Interviewer: A tryptophan sits on a strand at this site, with acidic residues nearby. What protein is it in?

Designer: The [ribosomal protein bS18]-alanine N-acetyltransferase of Neptunicella marina, possibly just one domain. The structures and outcomes here are model predictions, and experiments might disagree.

Interviewer: The target sequence is: MSYANFLSCLSGKYFAFVAYQNEQLVGLYLAHQVLDELTLIEVGVAPEYRGKGYGKALMQHFEQQGVKRGAQQFWLEVRESNHIAIALYQSLDFSEIEIRKNYYPSENGHENAVVMSKFTF

The starting antibody Fv, with heavy (HC) and light (LC) chains each numbered sequentially, is: VH: QVQLVQSGAEVKKPGASVKVSCRASGYTFTEDPISWVRQAPGQGLEWMGWINPDRGKADYSQKLQGRVTMTTDTSTNTVYMELRTLQSDDTAVYYCARIIGDPYFPGRFLAMDVWGQGTTVTVSS VL: DVVMTQSPLSLPVTLGQPASISCRSSQSLLDKYGRQLLNWFQQGPGQSPRRLIYKASKRFSGVPDRFSGSGSGTDFTLKISRVEAEDVGVYYCMQSFDERFTFGGGTKVEIK

In silico complex, binder last:
């Protein structure tokens, strides 16, 4: 799977990669770095490629790029109801750090965020 | 390259006001707050306050509350600090500095990473 | 407000020798994520302050490795392993735990 850097319209704190398989779009991620801390802002797999391990590959590429850029700690937030993503992050040694109450707005209410973190070493 | 460029030196009389500008470049202006710090001759650093350009929220030191106002102009990427009712002990070099933090997690303020060159304000009769 | 106390006020040092600067806070600077929210700055004669250390022990990019920070909670130390002529100036600690930042009183490093 090949990765293309997508920074043309982003500030210097952000980096993004788009992943391709056989020249077809598979997924992307957006990351934000402050000092030695790296936050995964967005990660997504194209619908036709879901459930095939590409989410794990995107996360591994994100971590490799973070280490290359001097990150010592990774952060993310995920909807508490997103059990599939949480399980993926746990399988990659992310640990749940806290719950941020009512962080994600919805049409008729709010949903909690699970804050997860991992050290790069 | 991130830069903070401040307006030039000012000489003021007691009772007057001064407005110092700090123009930001090399980053997205609305992402990070700007802090103001002053230094009287031969003295240490004194924090004055900060302003977040994104929402216009500001907070000021207890000592200066009521005399200081910070504003922004997002069309010019500029922060202003106005200090009113000047007295001789307001004579100082005034610095702006970028606060860097994590907008996505608690503990938004981690460091001050870039400082302006300083603006000397002299208050004398 | 969090009170920051530095010592010594003045530190004469021989070139090539180590220097050690202490900073103490009136309350713990440890946040619930394990960060020690203490910063160090250096201000050379006639210059603006410049960044050195964040999170008590992390060097900013471009800061020489002869500078090291340590400590936790309320007690922090900045060390210069081998003082060079360019290291003269006043060193300040600052807490960023409280959004109303406070600085230490400064430590003047000079060559004797």
């Amino acid at each position: 799977m090949s990765y293309a850097n997508f920074l043309s319209c982003l500030s210097g704190k952000y980096f993004a990669f788009v992943a391709y398989q056989n020249e077809q779009l598979v997924g992307l991620y957006l990351a934000h770095q402050v000092l030695d801390e790296l936050t995964l802002i967005e990660v997504g797999v194209a619908p036709e490629y879901r459930g095939k391990g590409y989410g794990k590959a995107l996360m591994q590429h994100f971590e490799q790029q973070g280490v290359k850029r001097g990150a010592q700690q990774f952060w993310l937030e995920v909807r508490e109801s997103n059990h599939i993503a949480i399980a993926l992050y746990q399988s990659l040694d992310f640990s749940e750090i806290e719950i941020r109450k009512n962080y994600y707005p919805s049409e008729n209410g709010h949903e909690n965020a699970v804050v997860m973190s991992k050290f790069t070493f | 390259q991130v830069q903070l460029v401040q307006s030039g030196a000012e000489v003021k009389k007691p009772g007057a006001s001064v407005k110092v500008s700090c123009r930001a470049s090399g980053y997205t202006f609305t992402e990070d707050p700007i802090s103001w710090v002053r230094q009287a001759p031969g003295q240490g650093l004194e924090w004055m306050g900060w302003i977040n350009p994104d929402r216009g929220k500001a907070d000021y030191s207890q000592k200066l509350q009521g005399r200081v106002t910070m504003t922004t102009d997002t069309s010019t990427n500029t922060v202003y600090m106005e200090l009113r009712t000047l007295q001789s002990d307001d004579t100082a070099v005034y610095y702006c500095a970028r606060i860097i933090g994590d907008p996505y997690f608690p503990g938004r303020f981690l460091a001050m990473d870039v400082w302006g060159q300083g603006t000397t304000v002299t208050v004398s009769s | 407000d969090v009170v920051m106390t530095q010592s010594p006020l003045s530190l004469p040092v021989t070139l090539g020798q180590p220097a050690s600067i202490s900073c103490r806070s009136s309350q713990s600077l440890l946040d619930k994520y394990g960060r020690q929210l203490l910063n160090w700055f250096q201000q050379g004669p006639g210059q603006s302050p410049r960044r050195l250390i964040y999170k008590a022990s992390k060097r900013f990019s471009g800061v020489p490795d002869r500078f090291s920070g340590s400590g936790s909670g309320t007690d922090f130390t900045l060390k210069i392993s081998r003082v060079e002529a360019e290291d003269v100036g006043v060193y300040y600690c600052m807490q960023s735990f409280d959004e109303r930042f406070t600085f230490g009183g400064g430590t003047k490093v000079e060559i004797k």

What does the opening round, HC Phe105→Leu with LC Tyr54→Phe, do?

Designer: The pair is predicted to be neutral and is dropped. In CDR-H3, Leu105 keeps target Trp75 but loses target Val115. Framework Phe54 still rests against target Leu35 and Asp36 but, lacking the hydroxyl, gives up a hydrogen bond to Asp36's backbone.

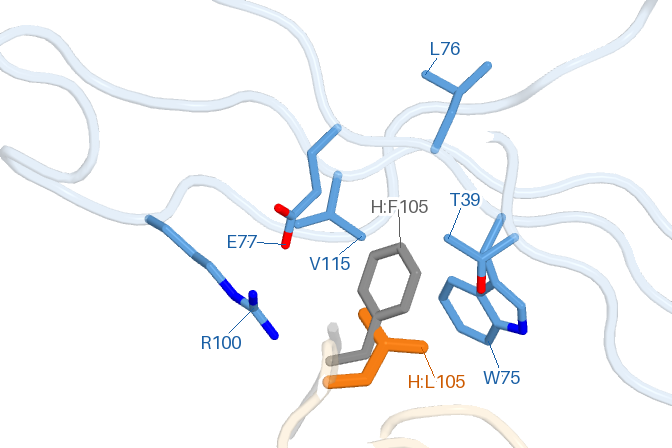
HC Phe105→Leu near target Trp75 and Val115, with the old side chain gray, the new orange and target residues blue. Only one of the repeated predictions is pictured each time, with dashes for its possible hydrogen bonds; the text goes by what most predictions agree on, which may be fewer bonds.

Interviewer: And HC Pro103→Val, in CDR-H3?

Designer: It comes out ahead in the prediction and becomes the best design so far. Proline lies against target His32, whereas valine only grazes it, so contacts don't explain the gain. Removing proline's ring may let the loop settle differently.

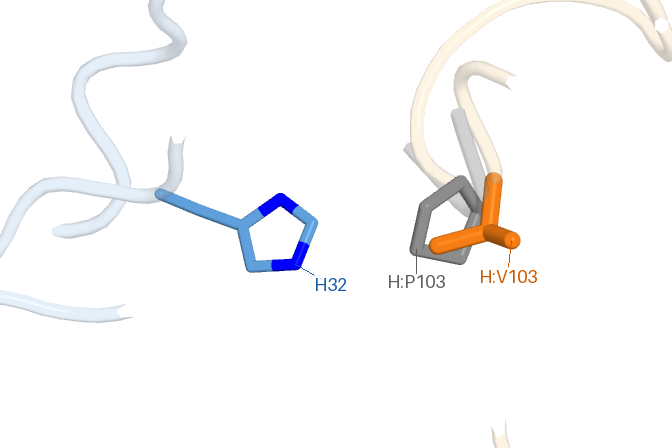
HC Pro103→Val beside target His32.

Interviewer: What about HC Ile100→Leu with Gly101→Tyr, in the same loop?

Designer: This ranks better, and both are carried forward. Leu100 keeps isoleucine's hydrophobic contact with target Leu35. Glycine merely brushes target Val34, while Tyr101 makes a backbone hydrogen bond to target Lys13. HC Asp102, Tyr104 and Phe105 also gain contacts, suggesting a better-seated loop, though neither mutation can claim the credit alone.

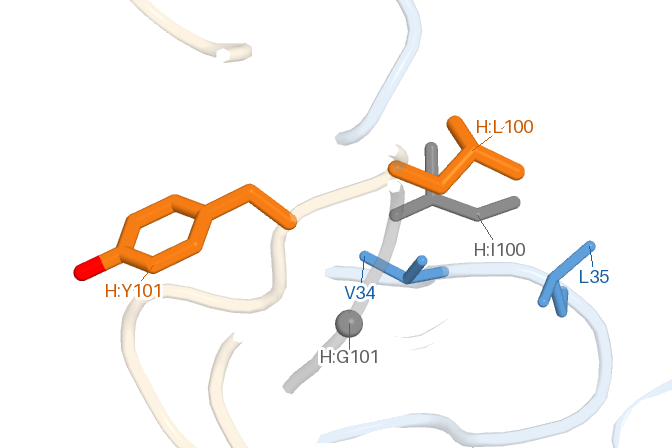
HC Ile100→Leu and Gly101→Tyr with target Val34 and Leu35.

Interviewer: How does HC Asp102→His with LC Lys58→Arg fare?

Designer: It ranks about level, so neither stays. Histidine removes a negative charge near target Glu37 and leans on that residue instead of target Val34. In CDR-L2, arginine preserves lysine's salt bridge to target Asp36 and hydrogen bond to target Gln72, adding packing against both.

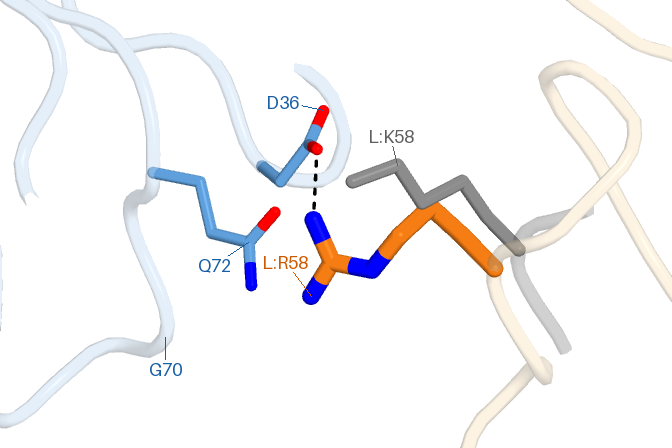
LC Lys58→Arg near target Asp36 and Gln72.

Interviewer: And HC Ala111→Asp?

Designer: The prediction is essentially unchanged, and alanine stays. This CDR-H3 position goes from skimming target Leu35 to having no lasting contact, so the new charge finds no partner on the target.

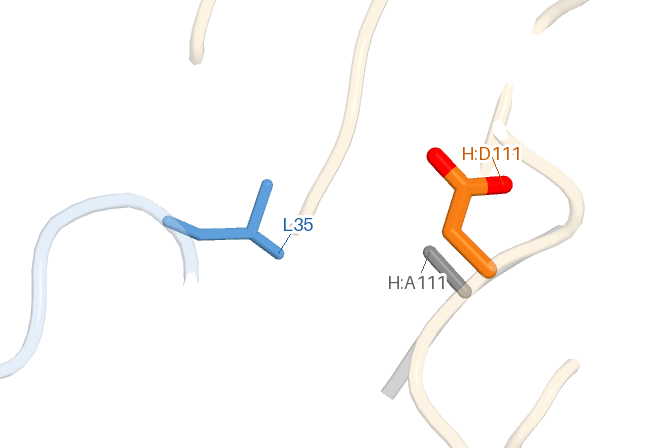
HC Ala111→Asp near target Leu35.

Interviewer: What happens with HC Asp102→Asn and LC Tyr54→His?

Designer: They are predicted to be neutral together and aren't kept. Asparagine replaces the like-charge encounter with target Glu37 by a hydrogen bond, while the smaller histidine holds target Leu35 but loses Asp36. A gain and a loss may cancel.

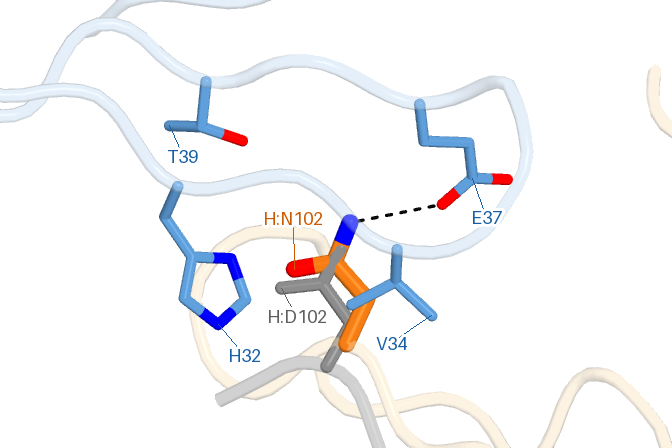
HC Asp102→Asn among target His32, Val34, Glu37 and Thr39.

Interviewer: And HC Tyr104→Asn with Pro106→Ser, both in CDR-H3?

Designer: The ranking hardly moves, so both are discarded. Tyrosine lies across target Tyr14, His32, Thr39 and Ile41; asparagine covers less but hydrogen-bonds to His32 and Thr39. Serine trades proline's contact with target Trp75 for a hydrogen bond to target Arg100. Polar bonds may offset the lost packing.

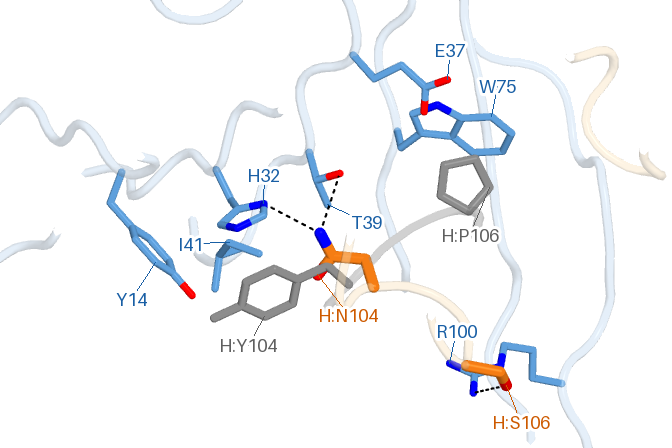
HC Tyr104→Asn and Pro106→Ser with target His32, Thr39, Trp75 and Arg100.

Interviewer: How about HC Leu100→Ile with Tyr101→His?

Designer: They come out even with the best design so far, which stands. Isoleucine still meets target Leu35, and histidine retains the bond to target Lys13, as suits a bond made through the backbone.

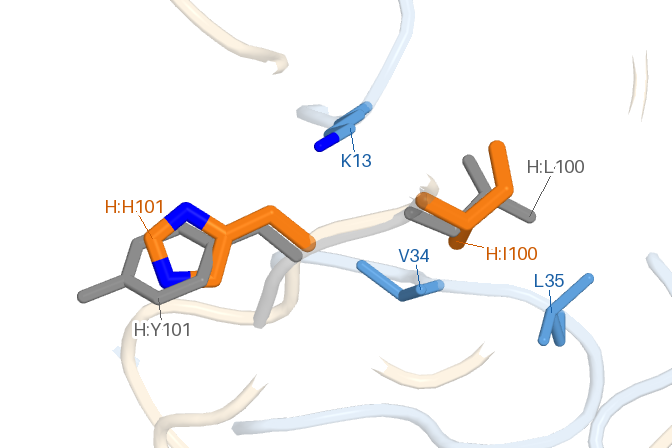
HC Leu100→Ile and Tyr101→His near target Lys13, Val34 and Leu35.

Interviewer: What of HC Thr28→Val with Asp32→Asn, in CDR-H1?

Designer: That pair comes out far behind in the prediction and is dropped. Valine sits more closely against target Ser11 than threonine, but asparagine reduces the salt bridge with target Lys13 to a hydrogen bond. The lost charge pairing is the likelier cause, although the mutations aren't separated.

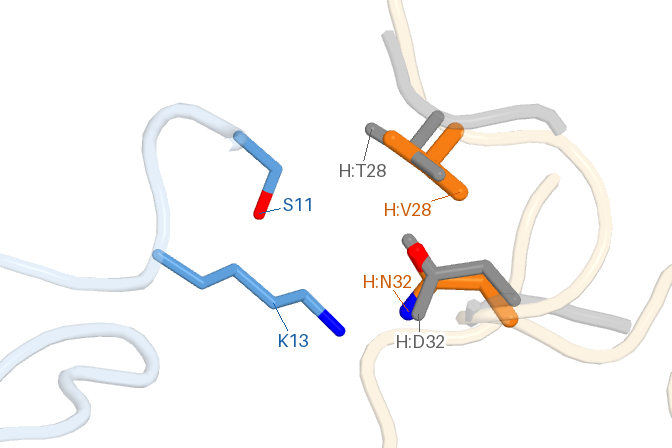
HC Thr28→Val and Asp32→Asn beside target Ser11 and Lys13.

Interviewer: And HC Asp102→Asn with Tyr104→Leu?

Designer: This is predicted to improve binding and becomes the best design so far. Asn102 sheds the charge facing target Glu37 and hydrogen-bonds to Glu37 and Thr39. Leu104 keeps Thr39, exchanges target Tyr14, His32 and Ile41 for Trp75, Leu76 and Glu77, and makes a backbone hydrogen bond to target Arg100. HC Tyr101 loses its bond to target Lys13. Relieved repulsion and a better fit may both contribute.

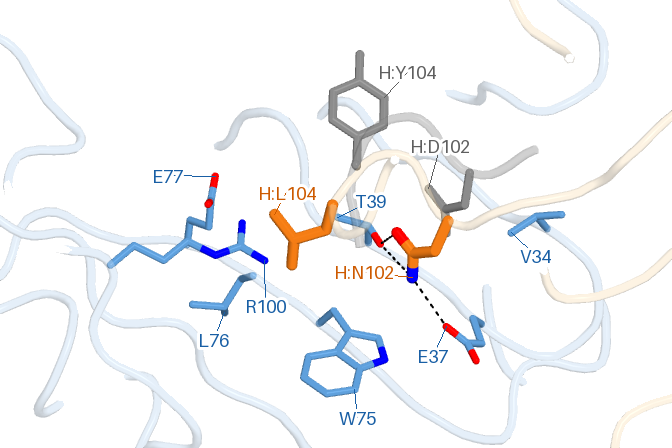
HC Asp102→Asn and Tyr104→Leu with target Glu37, Thr39, Trp75 and Arg100.

Interviewer: What does HC Leu104→Gly with LC Lys55→Pro do?

Designer: It ranks worse, so neither is kept. Glycine forfeits leucine's packing and the bond to target Arg100, only skimming target His32 and Thr39. In CDR-L2, proline abandons lysine's salt bridges to target Asp36 and Glu37. Either loss could account for the decline.

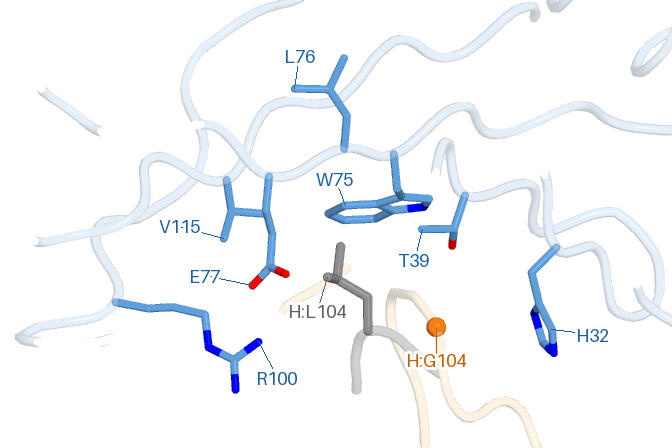
HC Leu104→Gly near target His32, Thr39, Trp75 and Arg100.

Interviewer: And HC Phe105→Leu by itself?

Designer: It is predicted to be deleterious, and phenylalanine stays. Both side chains touch target Trp75, while LC Lys55 and Lys58 lose some packing. An aromatic ring may suit tryptophan better, but this mutation was neutral in the earlier pair, so any preference seems to depend on its surroundings.

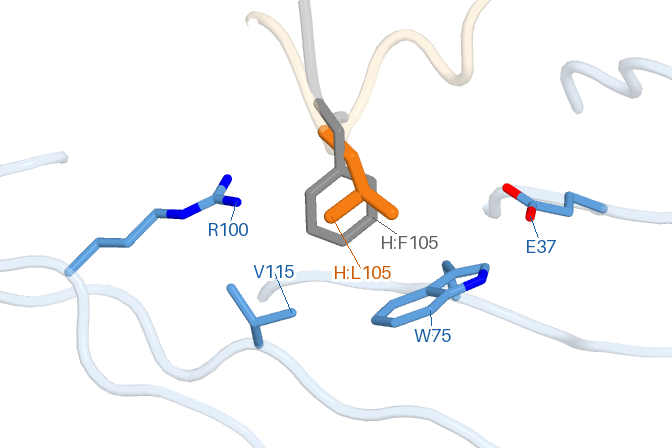
HC Phe105→Leu beside target Trp75.

Interviewer: How does LC Phe101→Leu, in CDR-L3, compare?

Designer: It ranks much the same and isn't adopted. Neither side chain has a lasting contact with the target.

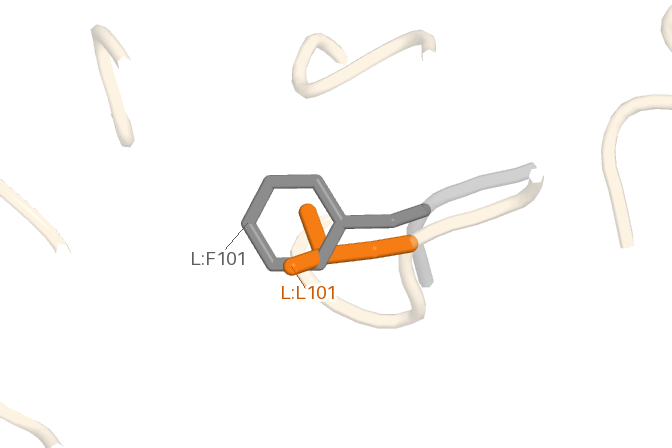
LC Phe101→Leu, with no target residue close enough to draw.

Interviewer: And LC Phe97→Leu, in that loop too?

Designer: Predicted binding holds steady, and phenylalanine remains. This position also stays clear of the target before and after.

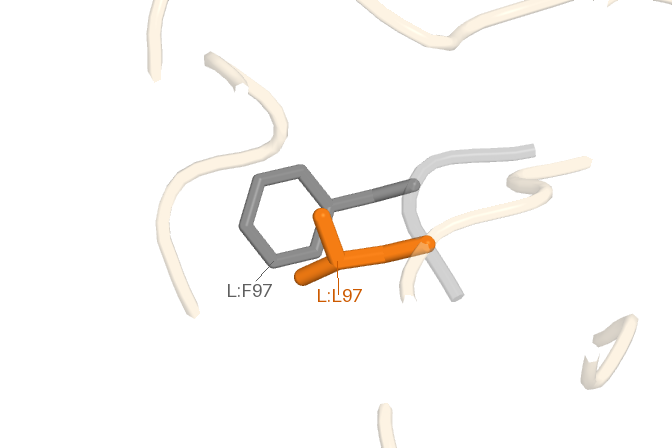
LC Phe97→Leu, with no target residue near enough to show.

Interviewer: What about HC Lys57→Glu with LC Gln36→Asn?

Designer: They are predicted to be neutral and are left out. Neither the charge reversal in CDR-H2 nor the shorter amide in CDR-L1 engages the target, and nor do the original residues.

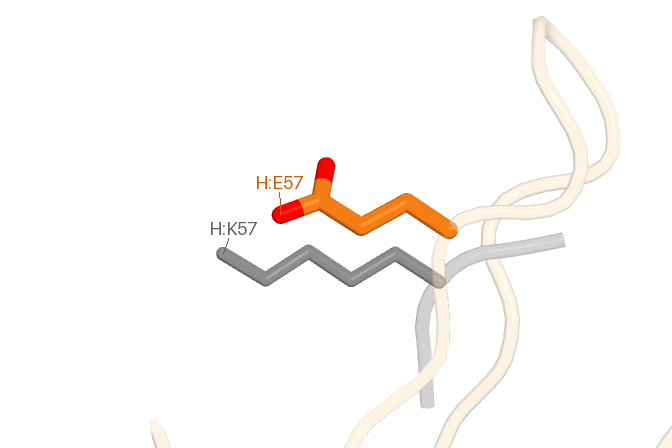
HC Lys57→Glu, with no target residue within drawing range.

Interviewer: Which design is best overall?

Designer: The one carrying HC Ile100→Leu, Gly101→Tyr, Asp102→Asn, Pro103→Val and Tyr104→Leu, all in CDR-H3. It ranks far better than the start, with a confidently predicted interface.

Its sequence is: VH: QVQLVQSGAEVKKPGASVKVSCRASGYTFTEDPISWVRQAPGQGLEWMGWINPDRGKADYSQKLQGRVTMTTDTSTNTVYMELRTLQSDDTAVYYCARILYNVLFPGRFLAMDVWGQGTTVTVSS VL: DVVMTQSPLSLPVTLGQPASISCRSSQSLLDKYGRQLLNWFQQGPGQSPRRLIYKASKRFSGVPDRFSGSGSGTDFTLKISRVEAEDVGVYYCMQSFDERFTFGGGTKVEIK

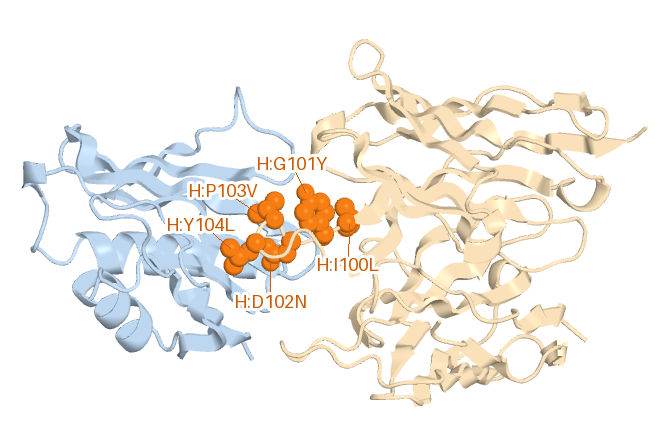
The final complex, with the target pale blue, the binder pale orange and side chains differing from the start as orange spheres.

Interviewer: So what does this target want from a binder?

Designer: The predictions favor a largely hydrophobic CDR-H3 across the target's strands: HC Leu100 on Val34 and Leu35, Val103 on His32, Leu104 between Thr39 and Trp75, and aromatic Phe105 on Trp75. An uncharged polar residue at HC position 102 suits target Glu37, though its benefit appears only alongside Leu104.

Around that core, they favor complementary charges: HC Glu31 and Asp32 facing target Lys13, and LC Arg35, Lys55 and Lys58 facing target Asp36 and Glu37. Aromatics complete the interface, with LC Tyr33 on target Trp75, Ile97 and Glu98, and LC Tyr54 and Phe60 on target Leu35.

They argue against removing the charge at HC Asp32 or LC Lys55 and against glycine at HC position 104, though each warning comes from paired mutations, and against shrinking HC Phe105 in the final loop. Mutations away from the interface offer no predicted gain.